# Nanobody variants against a Vibrio DUF3630 protein

A tyrosine on a helix, with glutamates and alanines along the following turns, marks this binding site on a DUF3630 family protein from Vibrio. The binder is a nanobody, and numbering runs sequentially along each chain. Every structure and outcome here comes from comparing computed models, not from measurement.

Target: MTSPCIVTMDLHRYLAEQERLDSVLDALDSITKEVTEDLLHYNEVRIGSQRWAFDDVLSVAFETEEFCDICKALAQSTTEPERFLAQRTRYQYMIEAAAEALASTLAERIFHLRKHGGYYHD

Starting nanobody: QLQLVESGGGLVQAGGSLRLSCTASGSSYASGWFRQGPGKEREFVASIVLYRGRTYYADSVKGRFTISRDNAKNTLYLQMNSLKSEDTAVYYCAALTMHSDLRLTYHWGKGTRVTVSS

Backbone model:
Amino acid sequence: MTSPCIVTMDLHRYLAEQERLDSVLDALDSITKEVTEDLLHYNEVRIGSQRWAFDDVLSVAFETEEFCDICKALAQSTTEPERFLAQRTRYQYMIEAAAEALASTLAERIFHLRKHGGYYHD
Amino acid sequence: QLQLVESGGGLVQAGGSLRLSCTASGSSYASGWFRQGPGKEREFVASIVLYRGRTYYADSVKGRFTISRDNAKNTLYLQMNSLKSEDTAVYYCAALTMHSDLRLTYHWGKGTRVTVSS
């Protein structure tokens, strides 16, 4: 018998979530780590018809004034090695943090699609 | 709403140690420490990324400060050893929040004061 009632599936999901909170968090963590690595290694991440790549990481990082200031300071410090290295460290942090934030949001979308029986590929 | 609450600041003798804590609420993770000394601009101190675990330090604190995180408590720590008078500042924790519309916002705590006396 292969067609469970939608109401039964929703109730089962509801009850299971209280018992498996740690399992859900582990699944989200795993997906987030994989997507983060893909974004930072310039691989494409596809969710349905949408694609996500490193240029999206830059786009979300530029939403912050902090990243804009870092990039301006990098441009101004190319002839001063100690100032340049200080800004590069902040740049590297911001890029990784933005990638993780984006990856976490994409992981939630991937998890949601799988949970509702969606046909999600690559 | 995101709330970042720093604690652990205080008065300490040069050469001493302090440990700062920052607890985040909501769906965000505190990931960095900044500081602002009297009459100075805010400067980067240390950061840690959530999933890769890589740490970053300003040159002025490398070897003396250690950043760490307790994910179960959603709490960020800064262990400050071998404190110097130039470490005197208000220390802020920071978090990045990604909204469902993919807008990234950067948030700051209210800060905790550290005073290093000679």

The binder's CDR2 loop faces target Y93, E96 and E100, while CDR3 covers a largely nonpolar patch around target V60. Each mutant is made from, and compared with, the baseline: the best design so far.

## 1. R54E

With R54E, binding is expected to decrease relative to the baseline. Binder R54, in CDR2, forms a salt bridge with target E96. Glutamate puts like charges together, which may explain why the mutant has no reliable docked position. R54 stays.

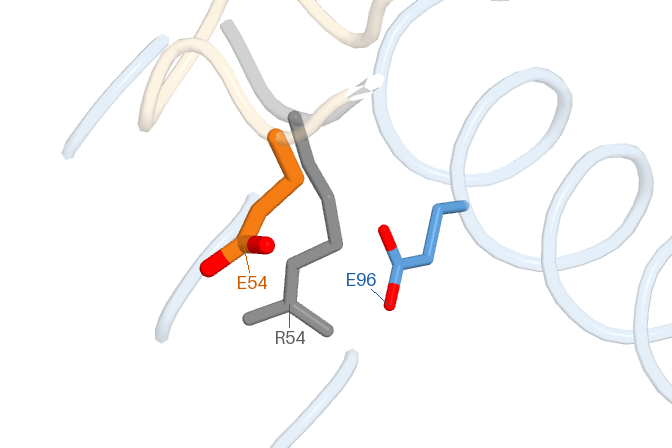
R54E beside target E96, with the old side chain gray, the new one orange and the target blue. The close-ups each come from a single predicted structure, whose polar contacts are dashed; the text goes by what most predictions agree on, which may be fewer bonds.

## 2. Y29L+S31D+L50K

Y29L+S31D+L50K renders the nanobody a stronger predicted binder. In CDR1, position 29 has no steady target contact before or after, and D31 keeps serine's hydrogen bond to target Y93. Binder K50 keeps a backbone hydrogen bond to target E100. Lysine may suit these acidic surroundings, but the contacts do not explain the gain. All three swaps enter the baseline.

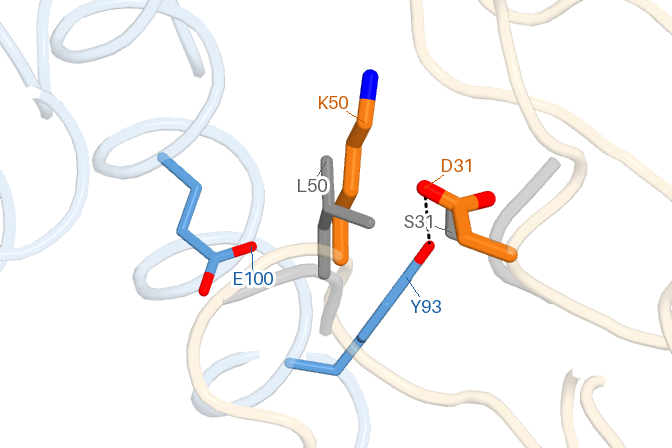
S31D and L50K with target Y93 and E100.

## 3. L102M

If L102M is introduced, binding is predicted to weaken. Binder L102, in CDR3, rests against target W52 and T105. Methionine keeps both and also reaches the target's own L102, so lost contact is not the explanation; its flexibility may carry a cost. Leucine stays.

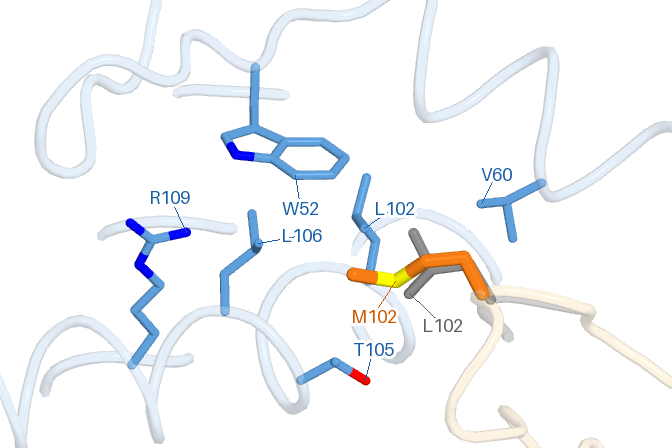
Binder L102M among target W52, V60, L102 and T105.

## 4. Y56K

The predicted effect of Y56K on affinity is strongly detrimental. Binder Y56, at the edge of CDR2, lies against target T89, Q92 and Y93 and hydrogen-bonds to E96. With lysine, no convincing complex emerges. A flexible, charged chain probably cannot replace the ring's broad surface, and Y56 is retained.

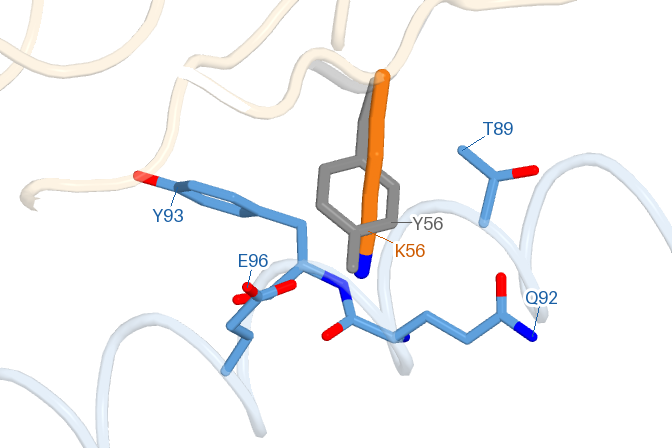
Y56K overlaid on the baseline pose, with target T89, Q92, Y93 and E96.

## 5. R54S+M98L+Y106E

Once R54S+M98L+Y106E is in place, binding is expected to fall sharply. In the baseline, binder R54 pairs with target E96, M98 touches target V60, A101 and L102, and Y106, late in CDR3, leans on target E66 and M94. The mutant cannot be placed reliably. Repulsion from target E66 is plausible, though no swap is isolated. None is kept.

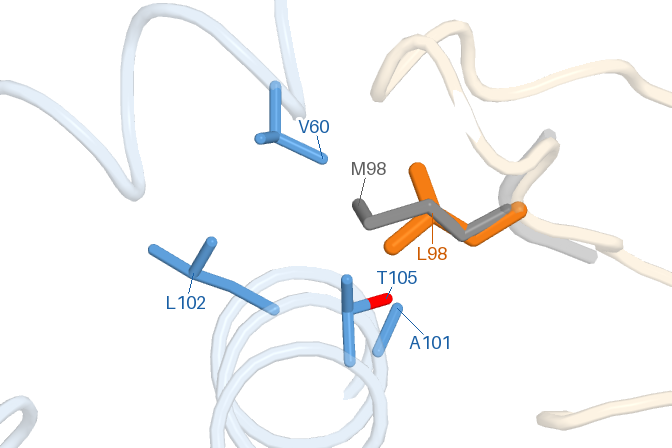
M98L with target V60, A101, L102 and T105.

## 6. D31A+V49T+M98L

D31A+V49T+M98L makes predicted binding much weaker, and the docking becomes uncertain. Alanine cannot make binder D31's hydrogen bond to target Y93. Threonine adds a hydroxyl where binder V49 nestles among target Y93, E96, A97 and E100, and leucine reshapes a nonpolar CDR3 contact. Any of these could contribute. The baseline holds.

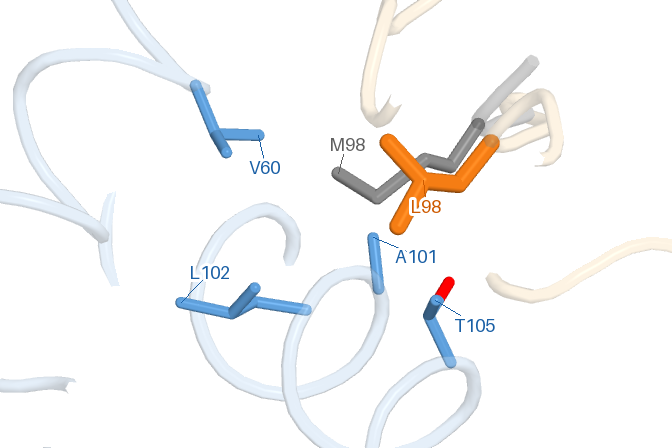
M98L beside target V60, A101, L102 and T105.

## 7. R52T+M98L+Y106E

If R52T+M98L+Y106E is introduced, modelled binding weakens greatly. Binder R52, in CDR2, forms salt bridges with target E37 and E96 and touches L40. Threonine is short and neutral, and Y106E again brings an acid toward target E66. A poorer charge match may be why no dependable pose appears. The swaps are dropped.

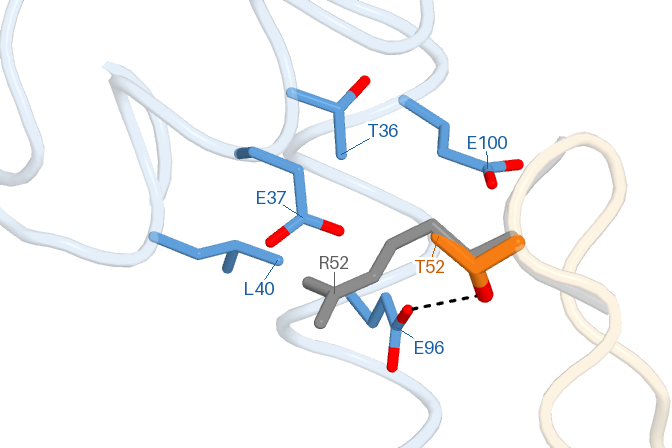
R52T with target E37, L40, E96 and E100.

## 8. D31L+R52Y

The expected effect of D31L+R52Y on affinity is a large loss. Leucine offers no side-chain hydrogen bond to target Y93, and tyrosine cannot reproduce arginine's salt bridges to target E37 and E96. Either loss could matter, and the complex is too uncertain to separate them. Neither swap is kept.

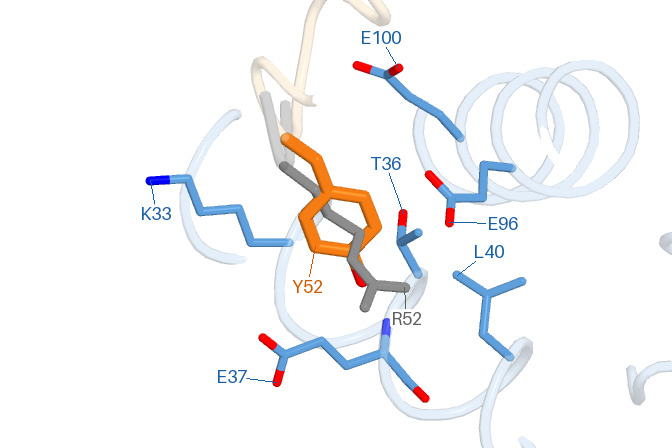
R52Y with target K33, E37, L40, E96 and E100.

## 9. D31G+Y51S

With D31G+Y51S, binding is expected to drop far below the baseline. Binder Y51, in CDR2, spans target D29, T32, E100 and S104, hydrogen-bonding to the last. Serine is probably too small to cover that surface, while glycine removes the side chain bonded to target Y93. The mutant has no clear binding mode and is set aside.

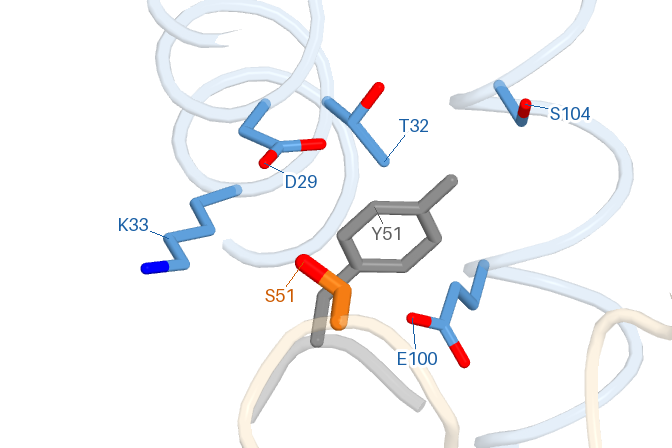
Y51S with target D29, T32, E100 and S104.

## 10. V49T+R52T+M98L

V49T+R52T+M98L renders the nanobody a weaker predicted binder. Its T49 keeps target Y93 and E96 but loses A97 and E100. Binder T52 hydrogen-bonds to target E100 without the old salt bridges, and binder R54 picks up target E37, perhaps compensating in part. Binder L98 touches target A101 and T105, while binder L102 leaves target W52 and T105.

These swaps can therefore coexist with a defined pose, suggesting that D31A and Y106E contribute to the larger losses in mutants 6 and 7. The baseline is unchanged.

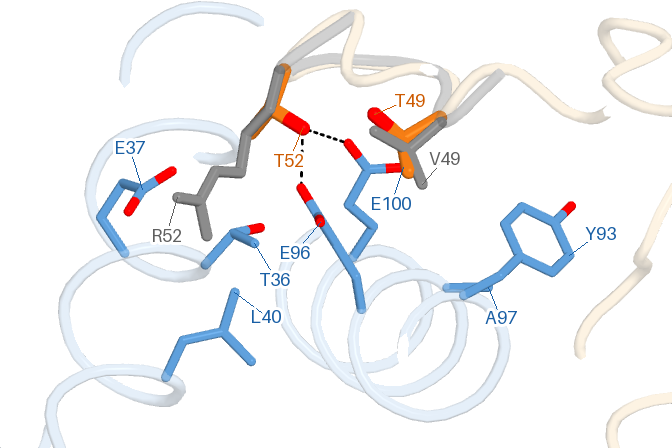
R52T and V49T with target E37, Y93, E96, A97 and E100.

## 11. R54H

If R54H is introduced, binding is predicted to improve. Histidine stays against target E96, trading the salt bridge for a hydrogen bond. Elsewhere, binder R103 gains contact with target E63, and binder R52 loses target L40. A compact polar partner for E96 apparently suffices here. H54 joins the baseline.

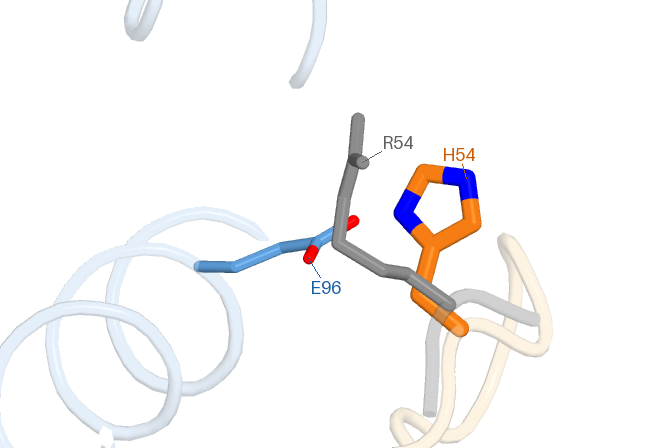
R54H beside target E96.

## 12. Y51S+Y56H+L104Y

The modelled effect of Y51S+Y56H+L104Y on affinity is severely detrimental. The swaps shrink the binder tyrosines lying against target T32 and Y93, and enlarge CDR3's L104, which fits against target V60, T64 and A98. Lost surface and crowding may both contribute, but no trustworthy pose shows which. The baseline stands.

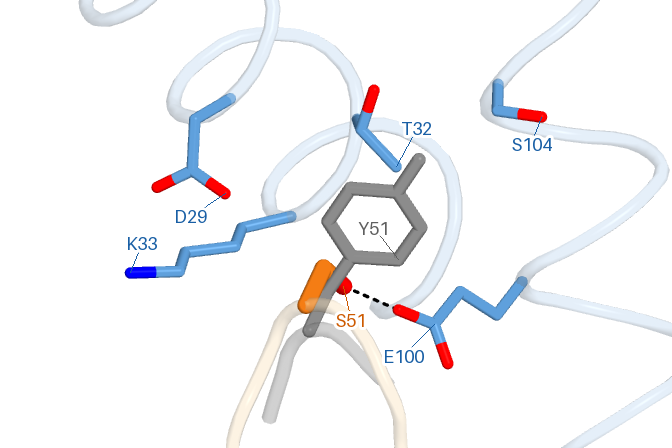
Y51S among target D29, T32, K33, E100 and S104.

## 13. Y56M+M98T+L104W

Once Y56M+M98T+L104W is made, binding is expected to decrease steeply. The binder loses the ring and hydroxyl facing target Y93 and E96, shortens its reach toward target V60 and A101, and adds bulk near target T64. The docking is unresolved, so the damage cannot be apportioned. Nothing carries forward.

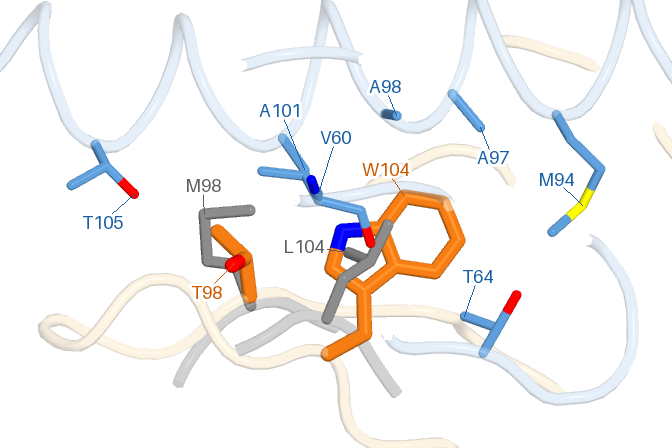
L104W and M98T with target V60, T64, A98 and A101.

## 14. D31G+H54S

D31G+H54S makes the nanobody a stronger predicted binder. Its S54 still hydrogen-bonds to target E96, while G31 only grazes target Y93. Binder L29 now reaches target A101, and binder A30 meets target Y93 and A97, suggesting that glycine lets CDR1 settle closer.

In exchange, binder Y51 loses its hydrogen bond to target S104, and binder M98 and R103 lose target L102 and E63, respectively. Neither swap can be credited alone, and both enter the baseline.

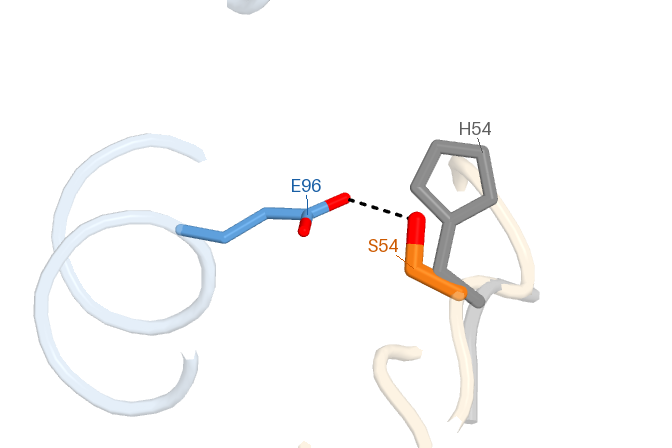
H54S beside target E96.

## 15. L104Y

If L104Y is introduced, predicted binding weakens. Leucine sits against target V60, T64 and A98; tyrosine keeps V60 but exchanges the others for A101. Binder L102 also loses target W52, and binder Y106 loses target M94. The ring seems too large for this spot, disturbing its CDR3 neighbours. L104 stays.

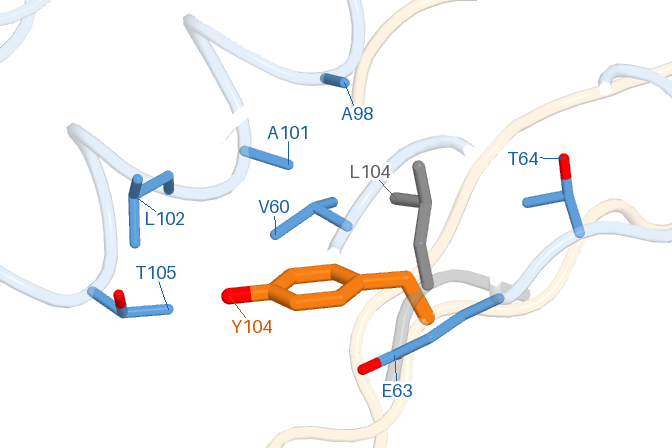
L104Y with target V60, T64, A98 and A101.

## 16. S100I+Y106L

The predicted effect of S100I+Y106L on affinity is heavily detrimental. Binder S100 only brushes target T105 and R109, whereas binder Y106 lies against target E66 and M94 and hydrogen-bonds to Y93. Losing the tyrosine seems the likelier cause, although isoleucine could also disturb CDR3. The mutant yields no credible pose and is dropped.

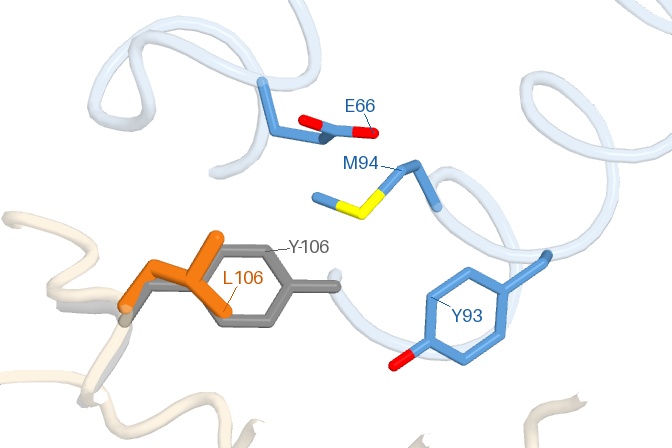
Y106L overlaid on the baseline pose, with target E66, Y93 and M94.

## What the predictions favor

The best design is mutant 14, carrying Y29L+S31G+L50K+R54S relative to the start. Its predicted binding is far better than the starting nanobody's, and its interface is modelled with confidence.

Final nanobody: QLQLVESGGGLVQAGGSLRLSCTASGSSLAGGWFRQGPGKEREFVASIVKYRGSTYYADSVKGRFTISRDNAKNTLYLQMNSLKSEDTAVYYCAALTMHSDLRLTYHWGKGTRVTVSS

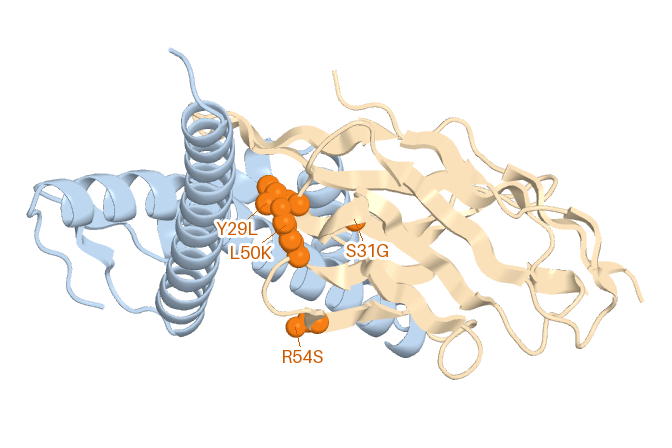
The final complex, with the target pale blue, the binder pale orange and side chains that differ from the start as orange spheres.

The predictions favor an aromatic, positively charged CDR2 region. Binder Y56 covers target Y93 and bonds to E96, and has the clearest single-swap support. Binder Y51 supplies broad packing, V49 a small nonpolar contact, and R52 the salt bridges to target E37 and E96, though the evidence for these comes from combined swaps. Binder position 54 suits a modest hydrogen-bonding residue such as histidine or serine. Glycine at 31 is favored together with S54, in a binder that also carries L29 and K50.

In CDR3, the predictions favor methionine at 98, leucines at 102 and 104, and tyrosine at 106, covering the surface around target W52, V60 and M94. They disfavor an acid facing target E96, and possibly E66, along with aromatic bulk at binder position 104 and replacement of the interface tyrosines.